Amino acid replacements in a nanobody modelled against a Peribacillus DUF4352 protein

The target was a DUF4352 domain-containing protein from Peribacillus, possibly a single domain of it.

Target sequence: MNETLNVGLIEVNIKEMKVMHATPDYSMIDFFHGYTHDEDFDIVKVNVEIKNNSDKKIKFSPVAFLETDRGEHLTWEDEIYLEELTGEIEGNSSKSGNIGFILNDGNIKGISVMSSDAVNDEGKVLAKGKSAEVAF

Starting nanobody, numbered sequentially along the chain: QVQLQESGGGLVQPGGSLRLSCIASGRTSSIFLMGWFRQVPGKERTFVSGIAWKKDSPYYVNSVKGRFTISRDRAKNTVYLQMNSLKPEDTAVYYCAAATSVDDDPYWGQGTQVTVSS

Predicted structure:
């Protein structure tokens, strides 16, 4: 799939979305209890590319909020693939990587994602964040 | 890819305290979960405490709640385990663990011995 969000001169391309199933070894179940109380669980993984088409350094988060069609609400603090996609992006540059979340209910047909605003290094909002619905 | 180094183990009397440290190095940017396990000779390694790395969300096995405190310093890539009110049954080798994927085994340190003896 290819979903594109334009947040001013920031272009976010959602390239792929997968739901994966994890069954941790018995000895590891408690290790994940900071994220889930389930003995096995699903993960949504979202592959994104972020392009800064301006000549300015911009502070940006491609997924500030994520909601599933099953009613889960997750924020950037819940992500488990910490590939440094949130934060500063240099002018005329790009980043790509995976953003993932452990789900309590992985029987999803889609997600709603909302980016942050695009903000300069002085805190001025250059563009308001955008949202998109992404379906399997 | 990720190396873990524990320190802080030792011999202590019942009721005493120890503070374990674990420093992560290598490709640490993908670590989302760190924690501590322990192993008594002849038994499998068992969970003690973990902490979600980004949201600072600690979790404990019931036998150590109220006595042990896990914390982290993200700037130093370090997790700590403060162990208070130690009991002989806490005697074990303590291992630091770090997760970078839910599908793969965690990375393990080499372990540090904790001995609680009167």
């Amino acid at each position: 799939m290819n979903e594109t969000l334009n947040v001013g001169l920031i272009e976010v391309n959602i390239k792929e979305m997968k739901v994966m199933h994890a069954t941790p070894d018995y000895s590891m179940i408690d290790f994940f209890h900071g994220y889930t109380h389930d003995e096995d669980f699903d993960i949504v993984k979202v592959n994104v590319e972020i392009k800064n088409n301006s000549d300015k350094k911009i502070k940006f988060s491609p997924v500030a909020f994520l909601e599933t069609d099953r009613g889960e609400h997750l924020t950037w603090e819940d992500e488990i693939y910490l590939e440094e996609l949130t934060g500063e992006i240099e002018g005329n540059s790009s980043k790509s990587g995976n953003i993932g979340f452990i789900l309590n209910d992985g029987n999803i047909k889609g997600i709603s994602v909302m980016s942050s605003d695009a903000v300069n290094d002085e805190g001025k909002v250059l563009a308001k964040g955008k949202s998109a619905e992404v379906a399997f | 890819q990720v190396q873990l180094q524990e320190s802080g183990g030792g011999l202590v009397q019942p009721g005493g305290s120890l503070r374990l440290s674990c420093i992560a190095s290598g490709r640490t940017s993908s670590i989302f979960l760190m924690g501590w396990f322990r192993q008594v000779p002849g038994k499998e390694r068992t969970f003690v405490s973990g902490i979600a790395w980004k949201k600072d969300s600690p979790y404990y096995v019931n036998s150590v709640k109220g006595r042990f405190t896990i914390s982290r310093d993200r700037a130093k890539n370090t997790v700590y385990l403060q162990m208070n009110s130690l009991k002989p049954e806490d005697t074990a080798v303590y291992y630091c663990a770090a997760a970078t994927s839910v599908d793969d085994d965690p990375y393990w340190g080499q372990g540090t011995q904790v001995t609680v003896s009167s």

All structures and changes in binding described here were predicted by computer, and none was measured experimentally.

Trial 1 introduced S30T, I31V and G35N in CDR1 and K54R in CDR2. The variant was predicted to bind far worse than the template (the best design so far, here the starting nanobody). Thr30 and Val31 remained marginal contacts, while Arg54 kept the lysine's interactions and added a hydrogen bond to the backbone of target Trp76. Asn35 packed on target Phe31, which the glycine had only grazed, and hydrogen-bonded to its backbone. However, framework residues Phe37 and Phe47 lost their packing on target Met28 and Phe31, respectively. The asparagine may have disturbed this hydrophobic cluster, although the trial did not isolate it.

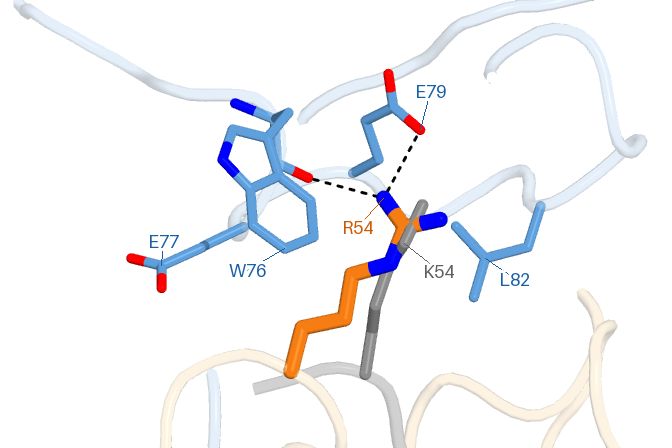
K54R beside target Trp76, Glu77, Glu79 and Leu82, with the old side chain in gray, the new one in orange and target residues in blue. Dashes in these pictures mark polar contacts in a single prediction; some don't hold up in repeat predictions, and the text doesn't count them.

Trial 2 combined K55N in CDR2 with T100I in CDR3, and computed binding went down sharply. No reliable pose was obtained, so the new contacts were unknown. In the template, Lys55 packed on target Glu77 and formed a salt bridge with Asp78, whereas Thr100 only brushed target Tyr81. A short, neutral asparagine cannot form that salt bridge, which may account for part of the loss.

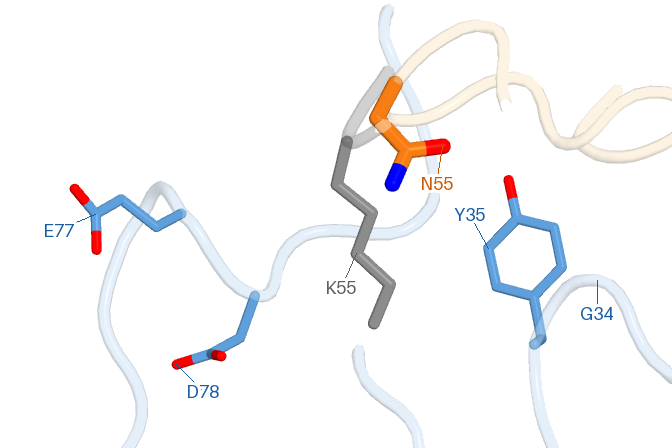
K55N with target Gly34, Tyr35, Glu77 and Asp78.

With G35F in CDR1 and S57V in CDR2, trial 3 gave a design expected to be a much weaker binder. The nanobody could not be placed with confidence. Gly35 and Ser57 had made only faint contact with target Phe31 and Gly34, respectively. As in trial 1, a side chain at position 35 may have taken space that the target's ring needed, though the valine could also have contributed.

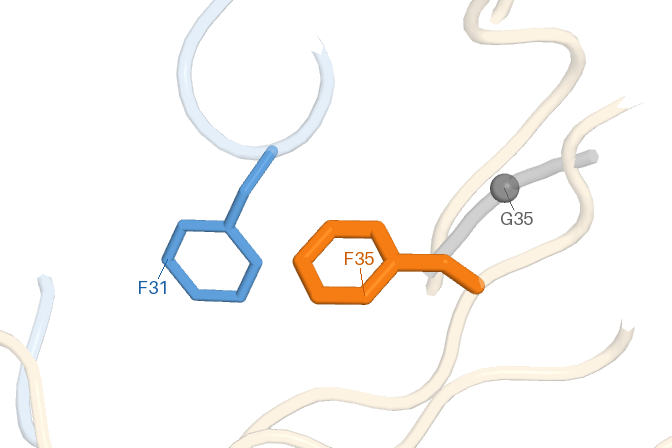
G35F next to target Phe31.

Trial 4 tested L33W in CDR1 alone, and the modelled interface deteriorated severely. Leu33 had packed against target Phe31, Phe32 and Tyr35, and the variant had no dependable pose. Tryptophan is also hydrophobic, so its large, rigid ring was probably a poor fit among these aromatic residues.

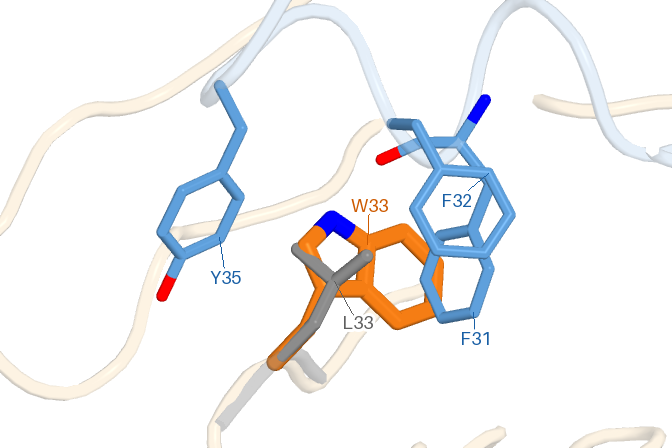
L33W, laid onto the template's pose, with target Phe31, Phe32 and Tyr35.

In trial 5, L33F, K54N, S57Q and A97Y, spread over all three CDRs, were together expected to hurt binding greatly. The pose was uncertain and several causes were plausible. Bulky rings replaced Leu33 and Ala97, both of which had packed on target Phe31. Asn54 also lacked the charge with which the lysine had paired with target Glu79.

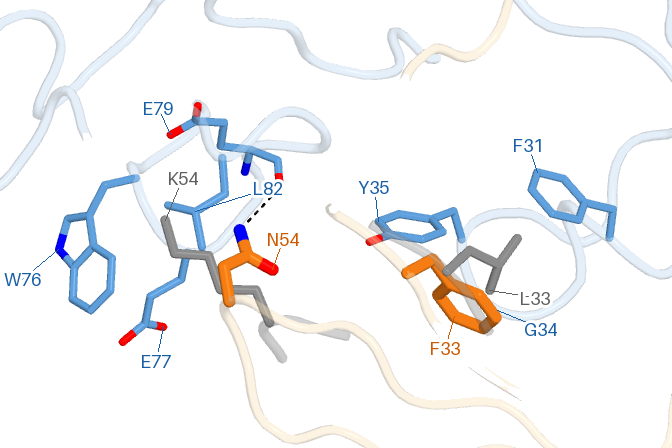
K54N and L33F with target Phe31, Gly34, Tyr35, Trp76, Glu77, Glu79 and Leu82.

The single CDR3 replacement A98Y, in trial 6, was predicted to bind far worse. Ala98 had scarcely reached target Phe31, and the variant gave no trustworthy pose, so contacts did not explain the result. A tyrosine at the base of CDR3 might have altered the shape of the loop.

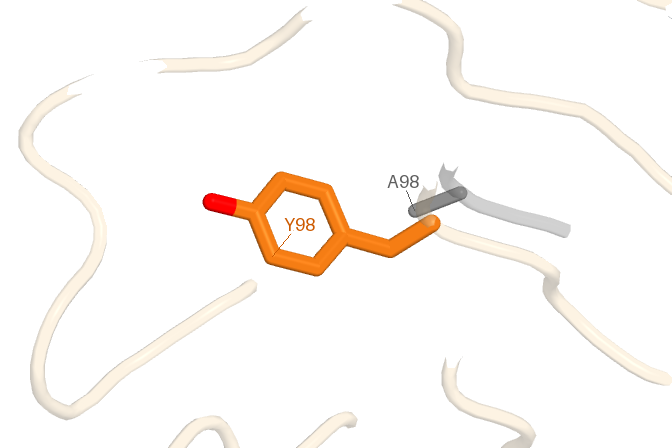
A98Y, with no target residue close enough to be drawn.

Trial 7 made the replacement L33Y, and computed binding dropped steeply. As with tryptophan, no convincing pose emerged. These two single replacements suggested that the site formed by target Phe31, Phe32 and Tyr35 suited the branched aliphatic leucine better than an aromatic ring.

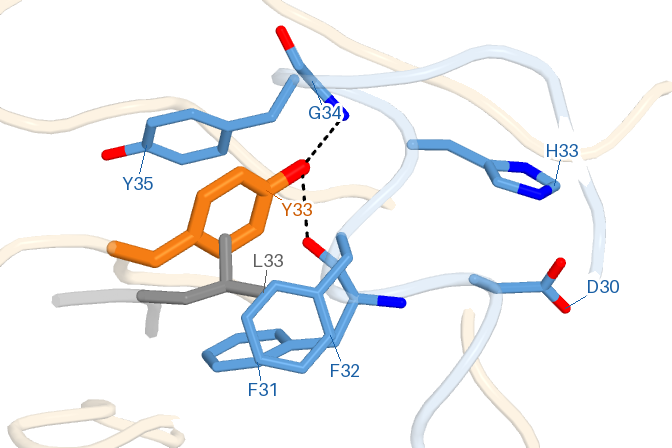
L33Y with target Asp30, Phe31, Phe32, His33, Gly34 and Tyr35.

S29L in CDR1, examined in trial 8, left predicted binding essentially unchanged. Ser29 had lightly touched target Leu82, and the leucine packed on Glu84 instead. Elsewhere, binder Tyr59 gained contact with target Asp30, while binder Val102 lost contact with target Ala22. A hydrophobic side chain probably had little to gain beside a glutamate, and the replacement was not kept.

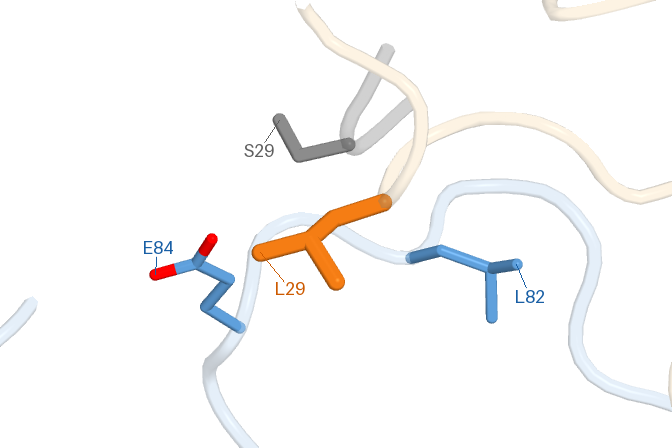
S29L near target Leu82 and Glu84.

Trial 9 paired S30P in CDR1 with Y59A in CDR2, and the design was expected to be a far weaker binder. Its placement on the target was unresolved. Tyr59 had packed on and hydrogen-bonded to target His33, which alanine is too short to reach. Proline could also have distorted CDR1 where Ser30 had skimmed target Ile80 and Leu82.

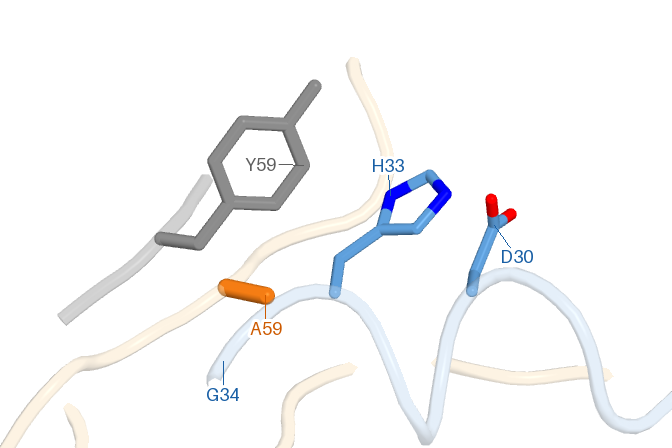
Y59A with target Asp30, His33 and Gly34.

In trial 10, which combined S29Y, G35S, Y59F and A99V, the modelled interface deteriorated greatly. No pose was reliable. Phe59 lacked the hydroxyl available for bonding to target His33, and Ser35 and Val99 both added bulk near target Phe31. Their effects could not be separated from each other or from that of Tyr29.

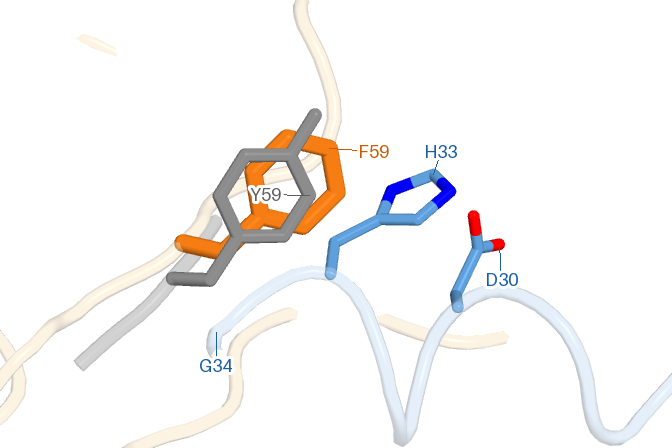
Y59F with target Asp30, His33 and Gly34.

Trial 11 tested K54R on its own, and the variant was predicted to bind better. Like lysine, Arg54 packed on target Trp76, Glu77 and Leu82 and formed a salt bridge with Glu79, but it also hydrogen-bonded to the Trp76 backbone. Its broad guanidinium group has more hydrogen-bond donors, which probably let it serve both partners. Binder Ser29 and Ser57 also gained hydrogen bonds, to target Glu84 and the backbone of target Gly34, respectively. K54R entered the template, and the loss in trial 1 now appeared to lie with its companion replacements.

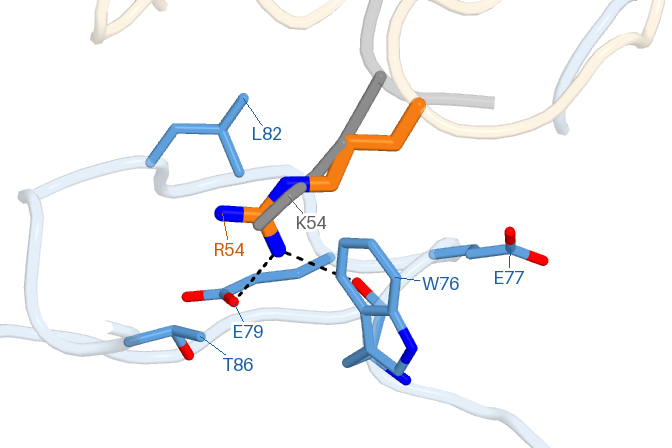
K54R with target Trp76, Glu77, Glu79, Leu82 and Thr86.

Trial 12 added S30T in CDR1 and A52P in CDR2, and computed binding went up. Thr30, like the serine, only grazed target Leu82. Ala52 had packed on target Tyr35, and proline extended this contact to Gly34, perhaps also stiffening CDR2. Binder Ala99 now packed on target Phe31, although binder Lys55 lost its packing on Asp78. The contacts pointed toward the proline, but neither replacement was tested alone. Both were carried forward.

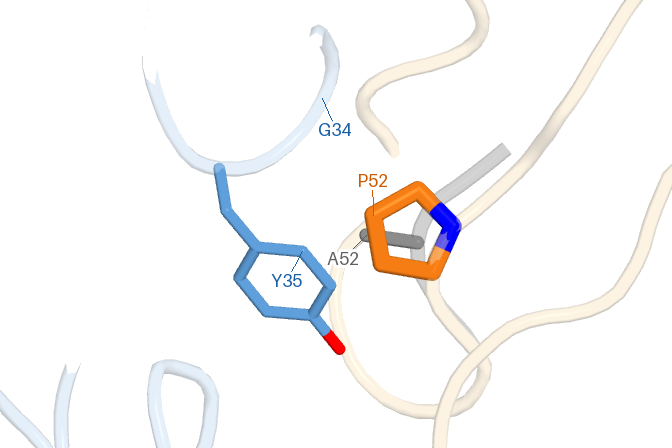
A52P against target Gly34 and Tyr35.

Trial 13 brought together I31L, L33H, S57D and Y59F, a set expected to hurt binding severely. The complex could not be modelled with confidence. His33 put a polar ring where leucine had packed among the target's aromatic residues. Asp57 replaced a serine bonded to the backbone of target Gly34 and brought negative charge toward an acidic surface. Either could have mattered, as could the other two replacements.

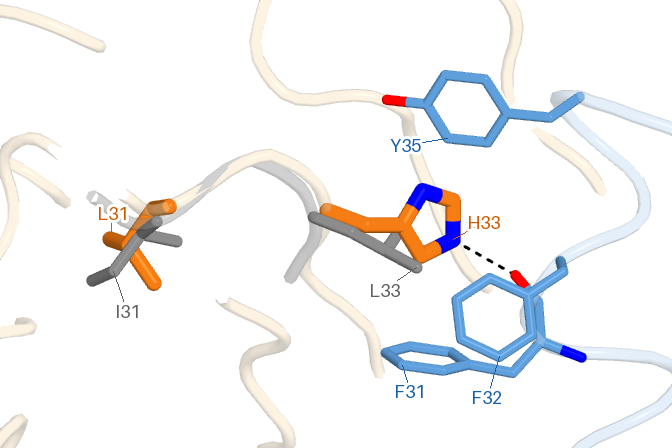
L33H and I31L with target Phe31, Phe32 and Tyr35.

Trial 14 combined the reversion R54K with V102S in CDR3, and the result was predicted to bind much worse. Lys54 kept the salt bridge to target Glu79 and bonded to its backbone, but lost the arginine's contacts with Trp76 and Glu77. Val102 had packed on target Phe32, Phe41 and Ile43, whereas serine left this hydrophobic patch and only brushed Lys45. Binder Ser29 also lost its bond to target Glu84. Trial 11 suggested that the reversion explained part of the decline, and the lost valine packing probably added to it.

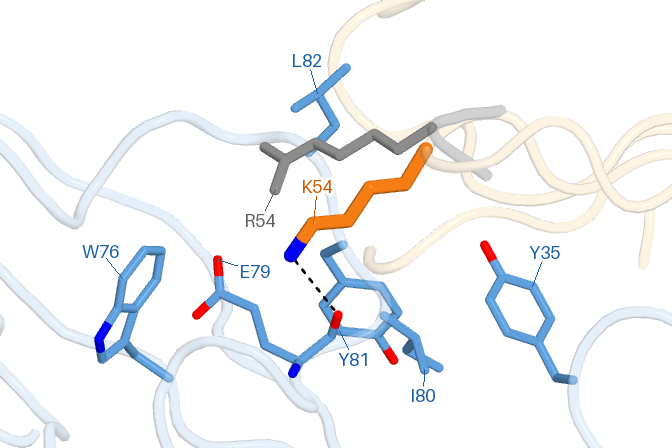
R54K, with the template laid onto the variant's pose, beside target Tyr35, Trp76, Glu79, Ile80, Tyr81 and Leu82.

M34L in CDR1 and V102F in CDR3 made up trial 15, in which computed binding fell markedly. Leu34, like methionine, hardly touched target Phe31. Phe102 kept the valine's partners and also reached target Tyr35, Ile80 and Ile102, and binder Tyr59 gained contacts as well. However, binder Phe32, Arg54 and Ser57 lost their packing on target Phe32, Glu77 and Gly34, respectively. The larger ring may have shifted the neighboring loops, or Leu34 may have changed the nanobody's core. The added contacts did not yield a better prediction.

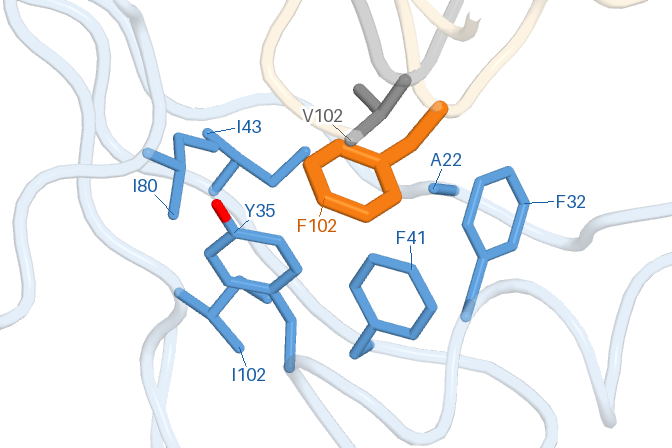
V102F among target Ala22, Phe32, Tyr35, Phe41, Ile43, Ile80 and Ile102.

Trial 16 introduced F32Y in CDR1, W53M in CDR2, and D103E and D104E in CDR3. The modelled interface improved. Asp103 had barely reached target Met20 and Tyr81, but the longer glutamate packed on Met20 and formed a salt bridge with Lys45. Tyr32 preserved the backbone hydrogen bond to target Tyr35 and the packing on Tyr35, Ile80 and Leu82, though not on target Phe32. Met53 remained peripheral, and position 104 had no stable contact before or after. Binder Lys55 gained packing on target Tyr35 and a bond to the Gly34 backbone, while binder Val102 exchanged target Phe32 for Ile80. The new salt bridge was a plausible source of the gain, but it was not isolated. All four replacements joined the template.

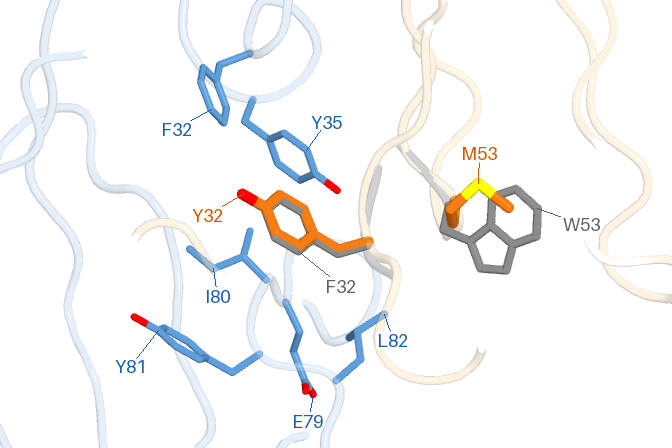
F32Y and W53M with target Phe32, Tyr35, Glu79, Ile80, Tyr81 and Leu82.

With Y59K and T100S, the design in trial 17 was expected to be a weaker binder. Tyr59 had packed on target Asp30 and His33, whereas lysine lay against His33 and Gly34 and formed no salt bridge with the aspartate. Ser100 lost the threonine's light contact with target Ile80, and binder Lys55 no longer packed on target Tyr35. A flexible lysine may have covered this surface less well than the ring, though the serine could share responsibility.

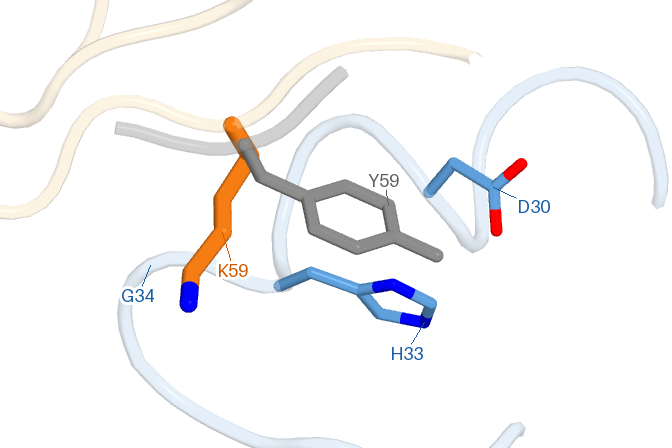
Y59K with target Asp30, His33 and Gly34.

Trial 18 combined S29R, G35E, S57R and E103I, and the variant was predicted to bind far worse. It had no credible pose. Ile103 could not keep the salt bridge to target Lys45, and Glu35 would have placed a charge beside target Phe31. The arginines replaced serines that had bonded to target Glu84 and grazed target Gly34. No single cause could be assigned.

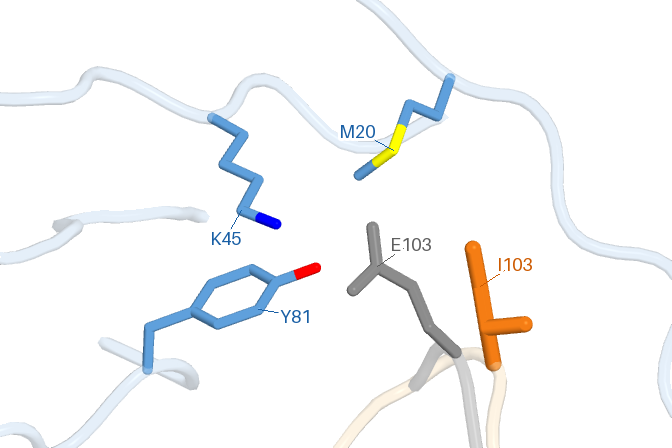
E103I, laid onto the template's pose, with target Met20, Lys45 and Tyr81.

The best design overall was that of trial 16, carrying S30T, F32Y, A52P, W53M, K54R, D103E and D104E. It had a confidently modelled interface and was expected to be a much stronger binder than the starting nanobody.

Final sequence: QVQLQESGGGLVQPGGSLRLSCIASGRTSTIYLMGWFRQVPGKERTFVSGIPMRKDSPYYVNSVKGRFTISRDRAKNTVYLQMNSLKPEDTAVYYCAAATSVEEDPYWGQGTQVTVSS

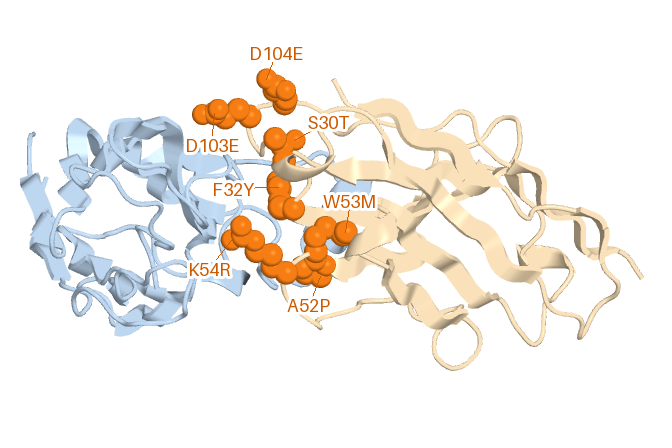
The final complex, with the target in pale blue, the binder in pale orange and side chains that differ from the start as orange spheres.

Overall, the predictions favored a close hydrophobic fit around target Met28, Phe31, Phe32 and Tyr35. Binder Leu33, Phe37, Phe47, Ala97, Ala99, Pro106 and Trp108 supplied it, with Pro52 and an aromatic residue at position 32 also meeting target Tyr35. Around this core, the favored design used arginine at 54 and lysine at 55 for target Glu79 and Asp78, glutamate at 103 for target Lys45, and serine at 29 for target Glu84. It also kept tyrosine at 59 against target Asp30 and His33, and a medium-sized hydrophobic residue, valine, at 102 against target Ile43 and Ile80. Among the gains, only that from Arg54 was isolated.

The predictions argued most directly against aromatic rings at binder position 33 and tyrosine at 98. More tentatively, because these replacements came only in combinations, they disfavored any side chain at 35, loss of charge at 54, 55 or 103, replacement of Tyr59, and serine or phenylalanine at 102.